# Minibinder variants against a Chryseobacterium TonB C-terminal domain-containing protein

Target sequence: MKKLIIISVLLFGYFIQAQEVAGTTDLEELDLRKNKADIYNAMEKPAYFPKGSLVFRQKFAKNFKEKNVMSKETEKCELTFVIERDGTLTDIKASGTNESFNNEAIRAVSKIKDKWIPAEIDGYKVRYRFRLPLTINFK

Starting binder sequence: SEEQEADDNDEEADQLIIELLREIMKMGGTEEQIAAFAKKNGLSKALTFRLRIVVSMLNDAKAEAEQQQ

Backbone model:
């Protein structure tokens, strides 16, 4: 009796945490089949850049060309991209109001060829959606 | 082979940038402080712009972490 209750509580806790990590749309499409892996916010091992996130940001900044952005204001966007199971980046998007800024941010990320270490759940490599806020002052 | 050579050069440059960023963040990392740091150390406009981008990204990450408390 007690062991069954404890097991149920632990499984419920893990289930809630997994749902909070994964996006709502991803949860709706979740398939429990082991070979199908959708995009997750990893609960156990997030994806990471081998040389560190600071080095990744530096490489992004190195690639970013001020001349490609048509702005004299502070620009903001949210970069998102998928880190694939093989460590490559796909689905690179930028969500800002200035299209030249968005396009340059996407281009700058796409130039970084270093492979990431993919996220893992229970030892299985999974796709991971990474968010990178970006704010640059062109004044 | 060209990728290997490029990686070695990027690694050295990355280490230099990290050291410069460490110094800038000690001062607080405002655009005025970055500009003063760049002038004092004779940094190019291109390098200064790169430092501004990274510092801004770090400040955004810090602000998000503080909002989630």
């Amino acid at each position: 009796m007690k062991k069954l209750i404890i097991i149920s509580v632990l499984l419920f806790g893990y289930f809630i945490q997994a749902q909070e990590v994964a996006g709502t749309t991803d949860l709706e499409e979740l398939d429990l089949r082991k070979n199908k892996a959708d995009i997750y916010n990893a609960m156990e091992k997030p994806a990471y850049f081998p040389k560190g996130s600071l080095v990744f940001r530096q490489k992004f900044a190195k690639n970013f060309k001020e001349k490609n952005v048509m702005s004299k204001e502070t620009e903001k966007c949210e970069l998102t991209f998928v880190i694939e199971r093989d460590g490559t980046l796909t689905d690179i998007k930028a969500s800002g109001t200035n299209e030249s800024f968005n396009n340059e941010a996407i281009r700058a990320v796409s130039k970084i060829k270093d492979k990431w270490i993919p996220a893992e759940i229970d030892g299985y490599k999974v796709r991971y959606r990474f968010r990178l806020p970006l704010t640059i002052n062109f004044k | 082979s060209e990728e290997q050579e490029a990686d070695d050069n990027d690694e050295e440059a990355d280490q230099l940038i990290i050291e410069l960023l460490r110094e800038i963040m000690k001062m607080g990392g405002t655009e005025e402080q970055i500009a003063a740091f760049a002038k004092k150390n004779g940094l190019s406009k291109a390098l200064t712009f790169r430092l501004r981008i990274v510092v801004s990204m770090l400040n955004d990450a810090k602000a998000e972490a503080e909002q989630q408390q």

All structures and binding outcomes here were computed, and none was tested by experiment.

## Around target Ile136 and Asn137

The binder substitutions p.Glu11Met, p.Glu31Tyr and p.Arg52Lys were together predicted to be highly detrimental to binding, relative to the starting sequence. Binder Tyr31 still reached target Asn137, but Lys52 lost the hydrogen bond that arginine had made to that residue's backbone, and Met11 lost a marginal contact with target Lys51. The binder also shifted, taking its Ile18 off target Leu54. No single substitution could be blamed.

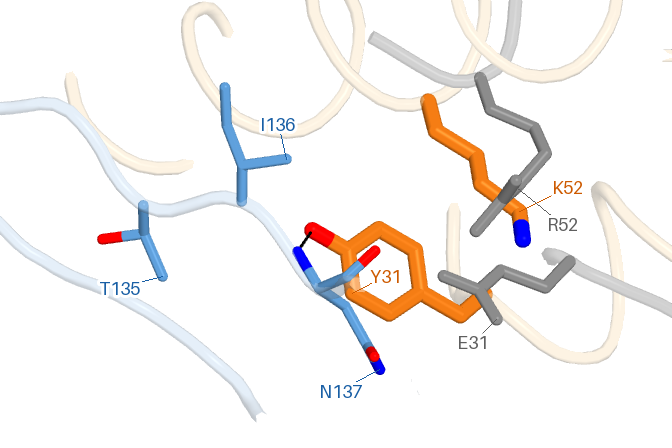
The substitutions p.Glu31Tyr and p.Arg52Lys beside target Thr135, Ile136 and Asn137, with old side chains in gray, new ones in orange and target residues in blue. Dashes in these pictures mark polar contacts in a single prediction; the text follows the consensus of the predictions, so the two can differ.

Predicted affinity fell sharply following p.Phe49Glu, with the parent sequence (the best design so far) as reference. Binder Phe49, on helix 4, had rested against target Phe64, Glu66, Ile136 and Phe138, and the mutant could not be placed reliably. A carboxylate probably suited neither the hydrophobic residues nor the acidic one.

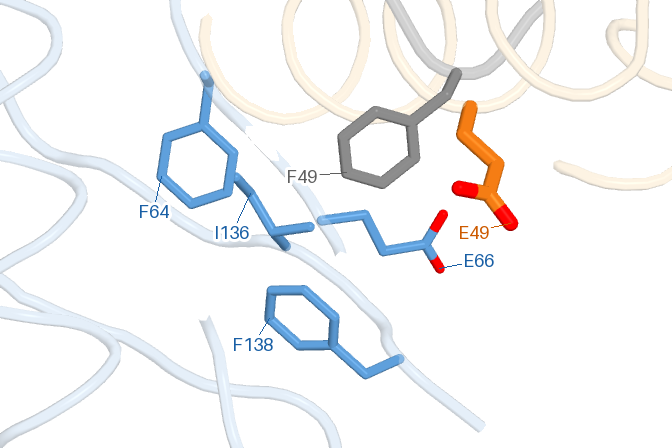
The p.Phe49Glu mutant laid onto the parent pose, with target Phe64, Glu66, Ile136 and Phe138.

## Along the target helix from Leu54 to Glu66

Relative to the parent sequence, p.Asp14His, p.Ile17Tyr and p.Arg50Tyr made a much poorer predicted binder. All three original residues had contacted target Gln58, with binder Asp14 and Arg50 forming hydrogen bonds to it. Three rings may have crowded this site, although no dependable pose emerged to show it.

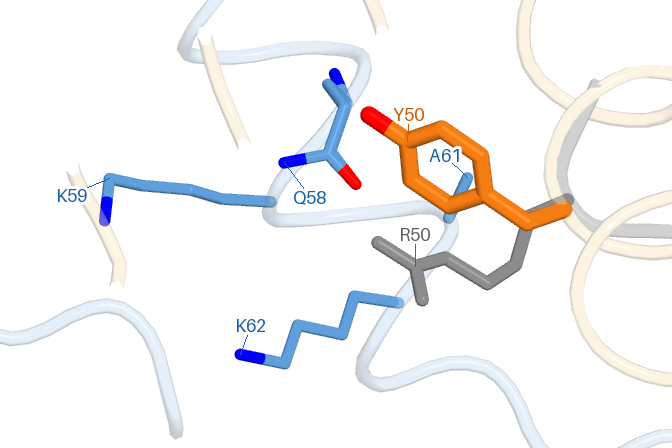
The p.Arg50Tyr site, overlaid on the parent pose, near target Gln58, Lys59, Ala61 and Lys62.

Applied alone, p.Arg50Tyr yielded a far looser binder in the prediction. The tyrosine lay against target Gln58, Ala61 and Lys62 without arginine's hydrogen bond to Gln58. The pose moved, breaking the hydrogen bond from binder Asp60 to target Thr135 and the salt bridge from binder Glu64 to target Arg131. This substitution was thus enough for a large loss without its two earlier companions.

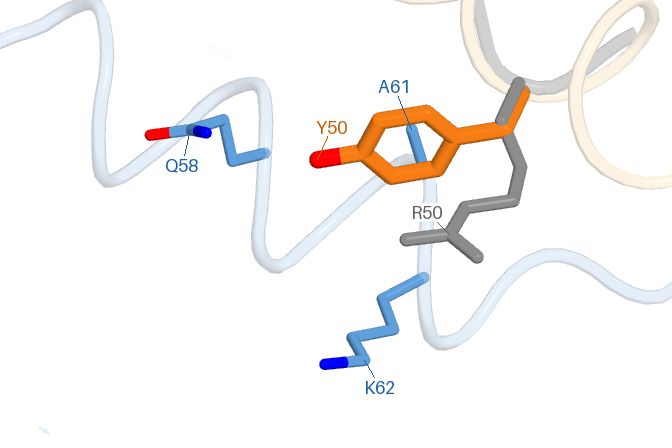
The p.Arg50Tyr substitution by target Gln58, Ala61 and Lys62, with the old binder laid onto the new pose.

It seemed from the modelling that p.Glu31Asp, p.Phe49Met and p.Arg50Phe, placed in the parent sequence, were very unfavorable to binding. They shortened the side chain that had bonded to target Asn137, removed the ring beside target Phe64 and took a hydrogen-bond donor away from target Gln58. The pose was uncertain, and their effects could not be separated.

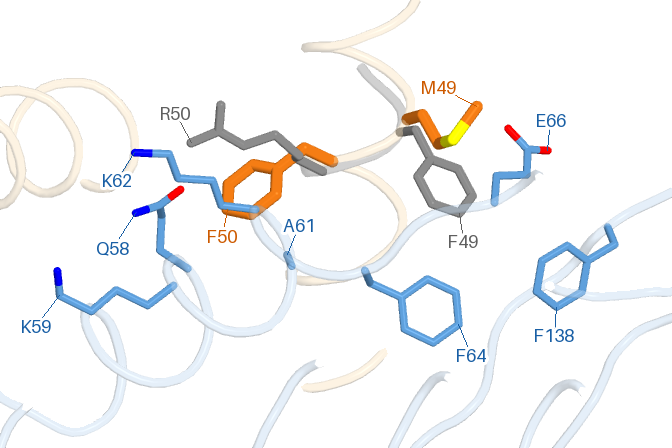
The p.Arg50Phe and p.Phe49Met sites, overlaid on the parent pose, near target Gln58, Ala61, Lys62, Phe64 and Phe138.

The next mutant carried p.Arg50Leu, which greatly weakened predicted binding. No convincing pose was found. Leucine could in principle replace some of arginine's nonpolar contact with target Ala61 and Lys62, but it had no polar group to offer target Gln58.

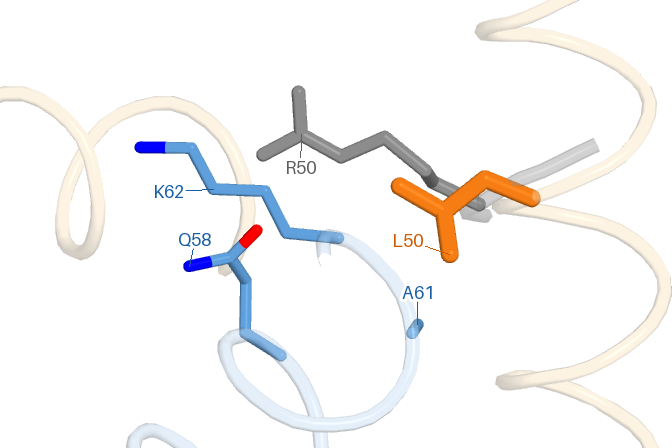
The p.Arg50Leu mutant laid onto the parent pose, with target Gln58, Ala61 and Lys62.

Compared with the parent sequence, p.Phe49Leu was predicted to be detrimental to binding. Leucine kept the contact with target Glu66 but lost Phe64, Ile136 and Phe138, and binder Glu31 let go of target Asn137. Hydrophobicity alone appeared insufficient here without the reach and breadth of the ring.

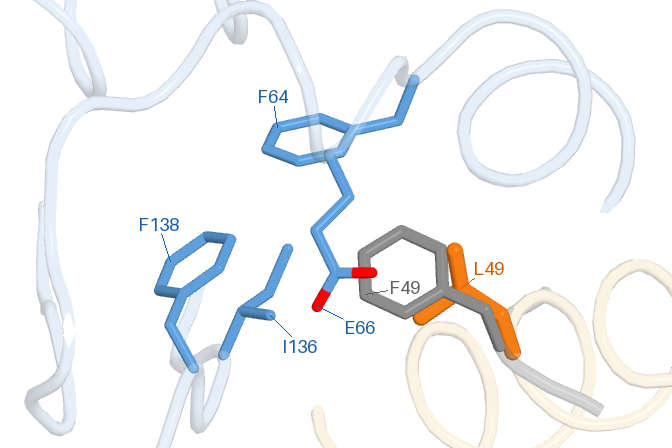
The p.Phe49Leu substitution beside target Phe64, Glu66, Ile136 and Phe138.

Computed affinity dropped far below that of the parent sequence following p.Arg50Trp. The mutant had no trustworthy pose. A rigid indole was probably a poor stand-in for a flexible chain that had lain along target Ala61 and Lys62 while bonding to Gln58.

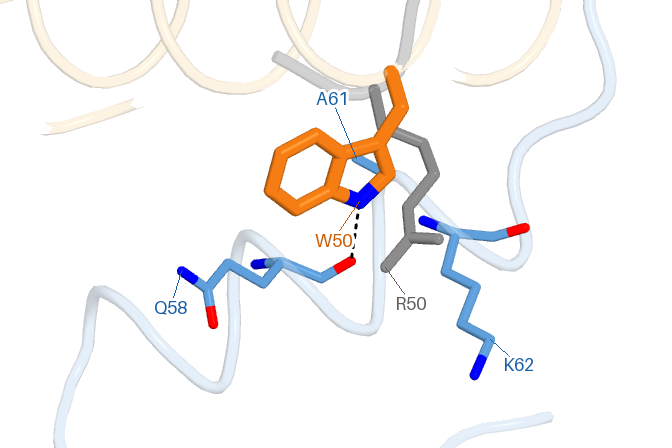
The p.Arg50Trp substitution beside target Gln58, Ala61 and Lys62.

Against the parent sequence, p.Asp10Trp, p.Val54Gln and p.Met57Phe made a much poorer binder in the model. Binder Asp10 had formed salt bridges with target Lys59 and Lys62, binder Val54 had touched target Arg57, and binder Met57 had nestled among target Arg57, Phe60, Leu132 and Leu134. Lost charge pairing or added bulk could have been responsible, but the mutant's placement was too uncertain to tell.

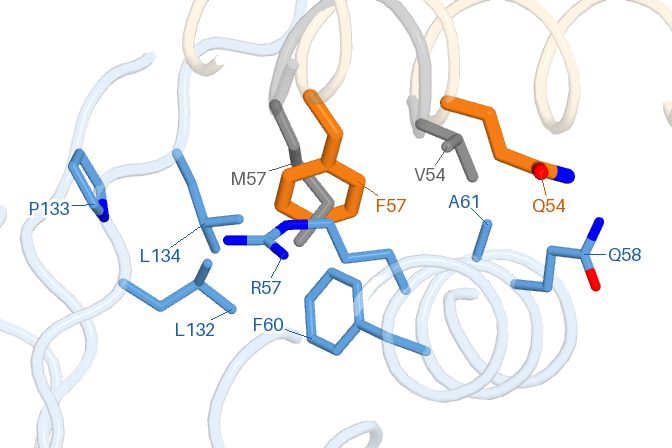
The p.Met57Phe and p.Val54Gln substitutions near target Arg57, Phe60, Leu132 and Leu134.

When applied to the parent sequence, p.Arg50Thr yielded a looser predicted binder. Threonine preserved the packing against target Ala61 and Lys62 but not the hydrogen bond to Gln58. The loss was smaller than with tyrosine, leucine or tryptophan, perhaps because a small polar residue was easier to accommodate.

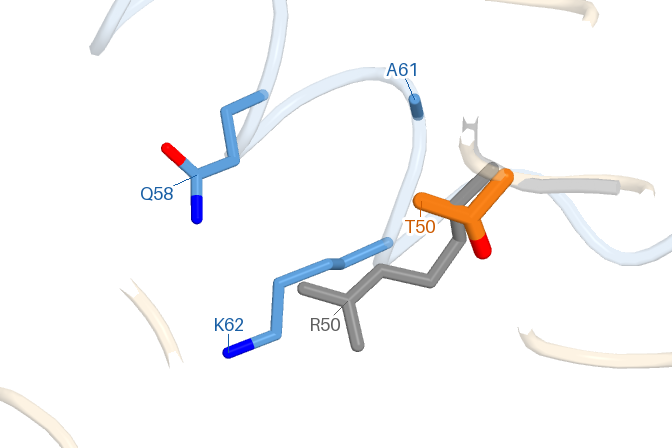
The p.Arg50Thr substitution beside target Gln58, Ala61 and Lys62.

## The hydrophobic patch and adjoining strand

In the prediction, p.Ile53Leu seemed favorable to binding. On helix 4, leucine met the same target residues as isoleucine had: Phe60, Ala61, Phe64 and Ile136. Binder Ile18 gained contact with target Gln58, and binder Arg52 with target Ile136, while binder Glu31 left target Asn137 and binder Asp60 lost its hydrogen bond to target Thr135. Moving the side-chain branch may have let the helix settle better, though the contacts alone did not establish this. This mutant became the parent sequence.

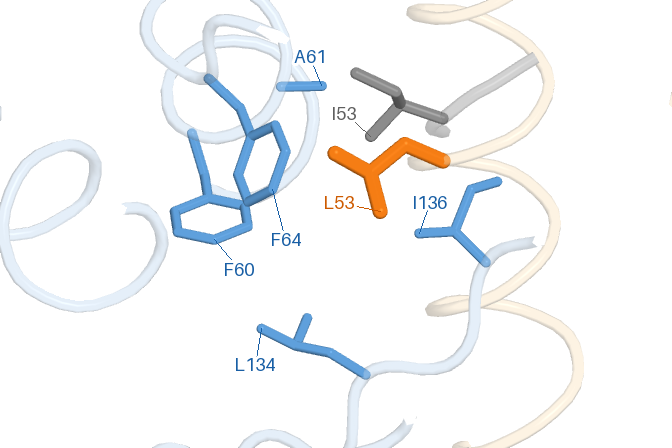
The p.Ile53Leu substitution among target Phe60, Ala61, Phe64, Leu134 and Ile136.

A mutant of this new parent carried p.Phe49Arg, p.Arg52Tyr and p.Gln68Ala, which greatly weakened modelled binding. Binder Arg49 formed a salt bridge with target Glu66 and bonded to the Asn137 backbone, but gave up the hydrophobic contacts of phenylalanine. Binder Tyr52 lost arginine's hold on target Ile136 and Asn137, and position 68 made no lasting contact in either form. The new polar contacts apparently could not offset these losses.

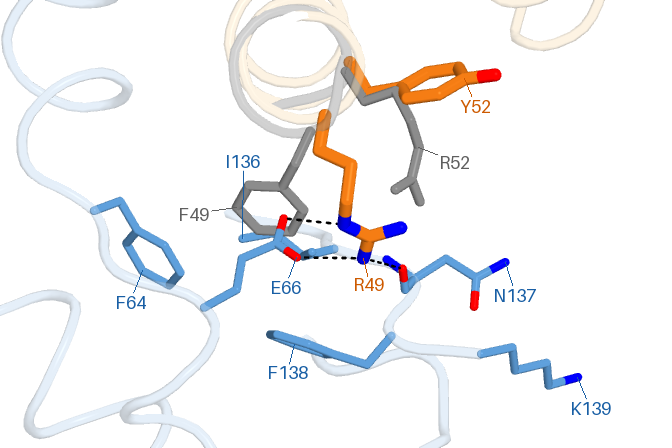
The p.Phe49Arg and p.Arg52Tyr substitutions near target Phe64, Glu66, Ile136, Asn137 and Phe138.

Relative to the parent sequence, p.Asp60Ile was expected to benefit binding. Aspartate had touched only target Pro133, whereas isoleucine also reached Leu134, suggesting that this stretch of strand preferred a nonpolar partner. Elsewhere, binder Asp14 gained contact with target Lys62, and binder Leu58 left target Leu54. The substitution was carried forward.

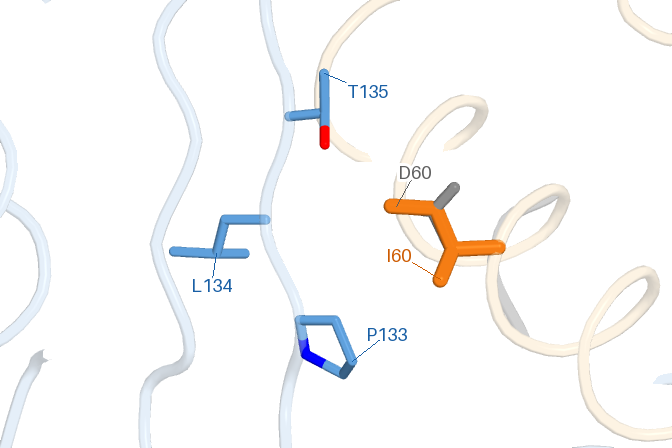
The p.Asp60Ile substitution by target Pro133, Leu134 and Thr135, with the old binder laid onto the new pose.

## The supporting helices and the far end of helix 4

Predicted affinity stayed near that of the parent sequence following p.Ile34Val. Neither side chain at this helix 3 position made steady contact with the target. Binder Arg50 regained a hydrogen bond to target Gln58 that had lapsed in the parent, and binder Leu58 returned to target Leu54, without evident benefit. The parent sequence was retained.

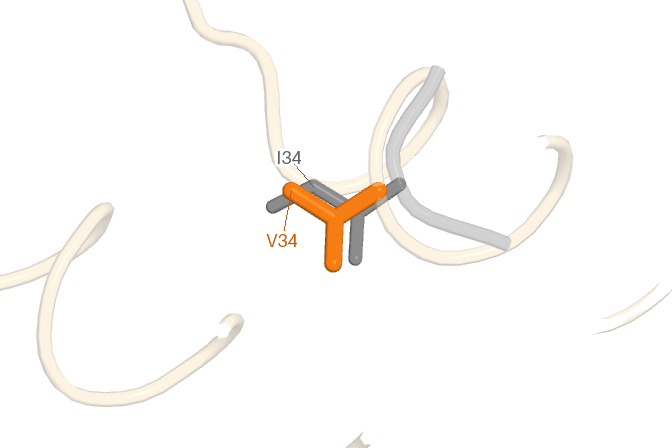
The p.Ile34Val substitution, with no target residue close enough to be drawn.

Relative to the parent sequence, p.Asp10Ser, p.Leu21Ser and p.Ile34Val made a better predicted binder. Binder Ser10 lost a salt bridge to target Lys62, and binder Ser21 only grazed target Leu54, where leucine had met both Leu54 and Gln58. Binder Ile18 and Val54 also left target Val55 and Arg57, respectively. In exchange, binder Asn9 made a backbone hydrogen bond to target Lys62, and binder Asp14 and Leu58 gained packing against target Gln58 and Leu54, respectively. This trade did not clearly explain the gain, and p.Ile34Val had been neutral alone. All three were carried forward.

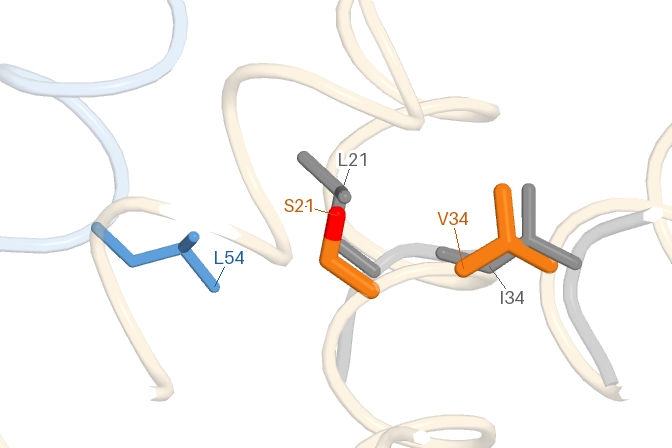
The p.Leu21Ser and p.Ile34Val substitutions and target Leu54, with the old binder laid onto the new pose.

Applied to this parent, p.Arg22Phe, p.Met57Tyr and p.Glu64Leu yielded a far looser predicted binder. Binder position 22 still touched target Leu54, but Tyr57 lost methionine's contacts with target Phe60, Leu132 and Leu134, and binder Leu64 could not pair with target Arg131. The binder shifted, pulling its Leu53 off target Phe60, among other losses. The ring may have fitted the methionine site poorly, but its effect was not isolated.

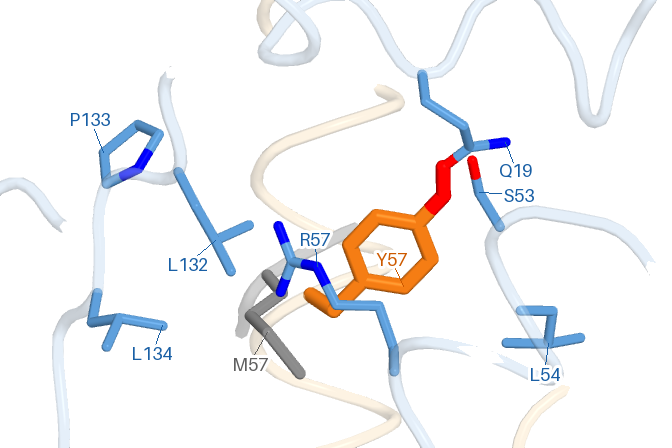
The p.Met57Tyr substitution near target Leu54, Arg57, Leu132 and Leu134.

Placed in the parent sequence, p.Glu64Asp seemed inconsequential for predicted binding. The shorter acid lost the salt bridge and only brushed target Arg131 and Pro133, which suggested that this ion pair contributed little. The substitution was not kept.

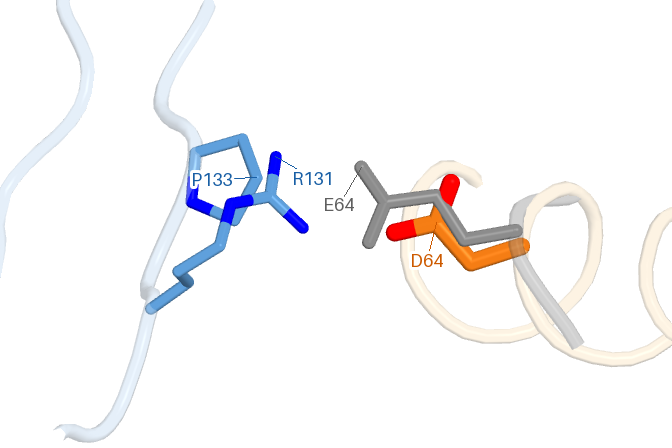
The p.Glu64Asp substitution beside target Arg131 and Pro133.

## The whole interface

The best design combined p.Asp10Ser, p.Leu21Ser, p.Ile34Val, p.Ile53Leu and p.Asp60Ile. It was predicted to bind far better than the start, with a confidently modelled interface.

Its sequence: SEEQEADDNSEEADQLIIELSREIMKMGGTEEQVAAFAKKNGLSKALTFRLRLVVSMLNIAKAEAEQQQ

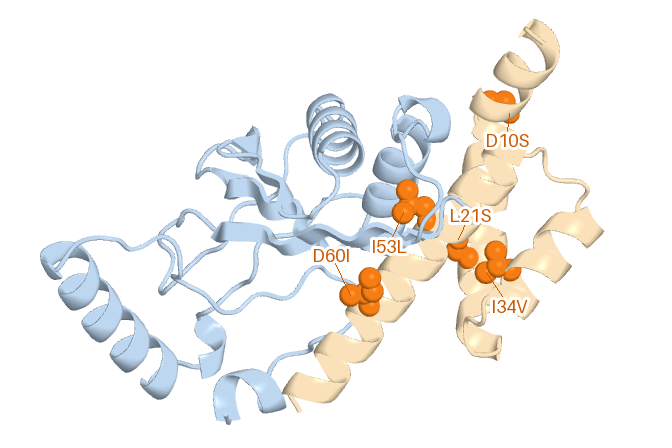
The final complex, with the target in pale blue, the binder in pale orange and side chains that differ from the start as orange spheres.

The predictions favored a binder whose helix 4 laid well-fitted nonpolar side chains across the target's helix and strand. That meant phenylalanine at 49 against target Phe64, Ile136 and Phe138, leucine at 53 against target Phe60, Ala61, Phe64 and Ile136, and isoleucine at 60 against target Pro133 and Leu134. Methionine at 57 reached target Phe60, Leu132 and Leu134. Alongside these, arginine at 50 outperformed every replacement tried, while binder Arg52 and Ser56 bonded to the backbone of the target strand and helix 2 covered target Leu54, Gln58 and Lys62.

The predictions disfavored charge or a smaller side chain at binder position 49, and aromatic or bulky nonpolar residues at 50. Rings at 57 and replacements of Arg52 also fared badly, though they were only tried with other substitutions. The salt bridges from binder positions 10 and 64 appeared dispensable.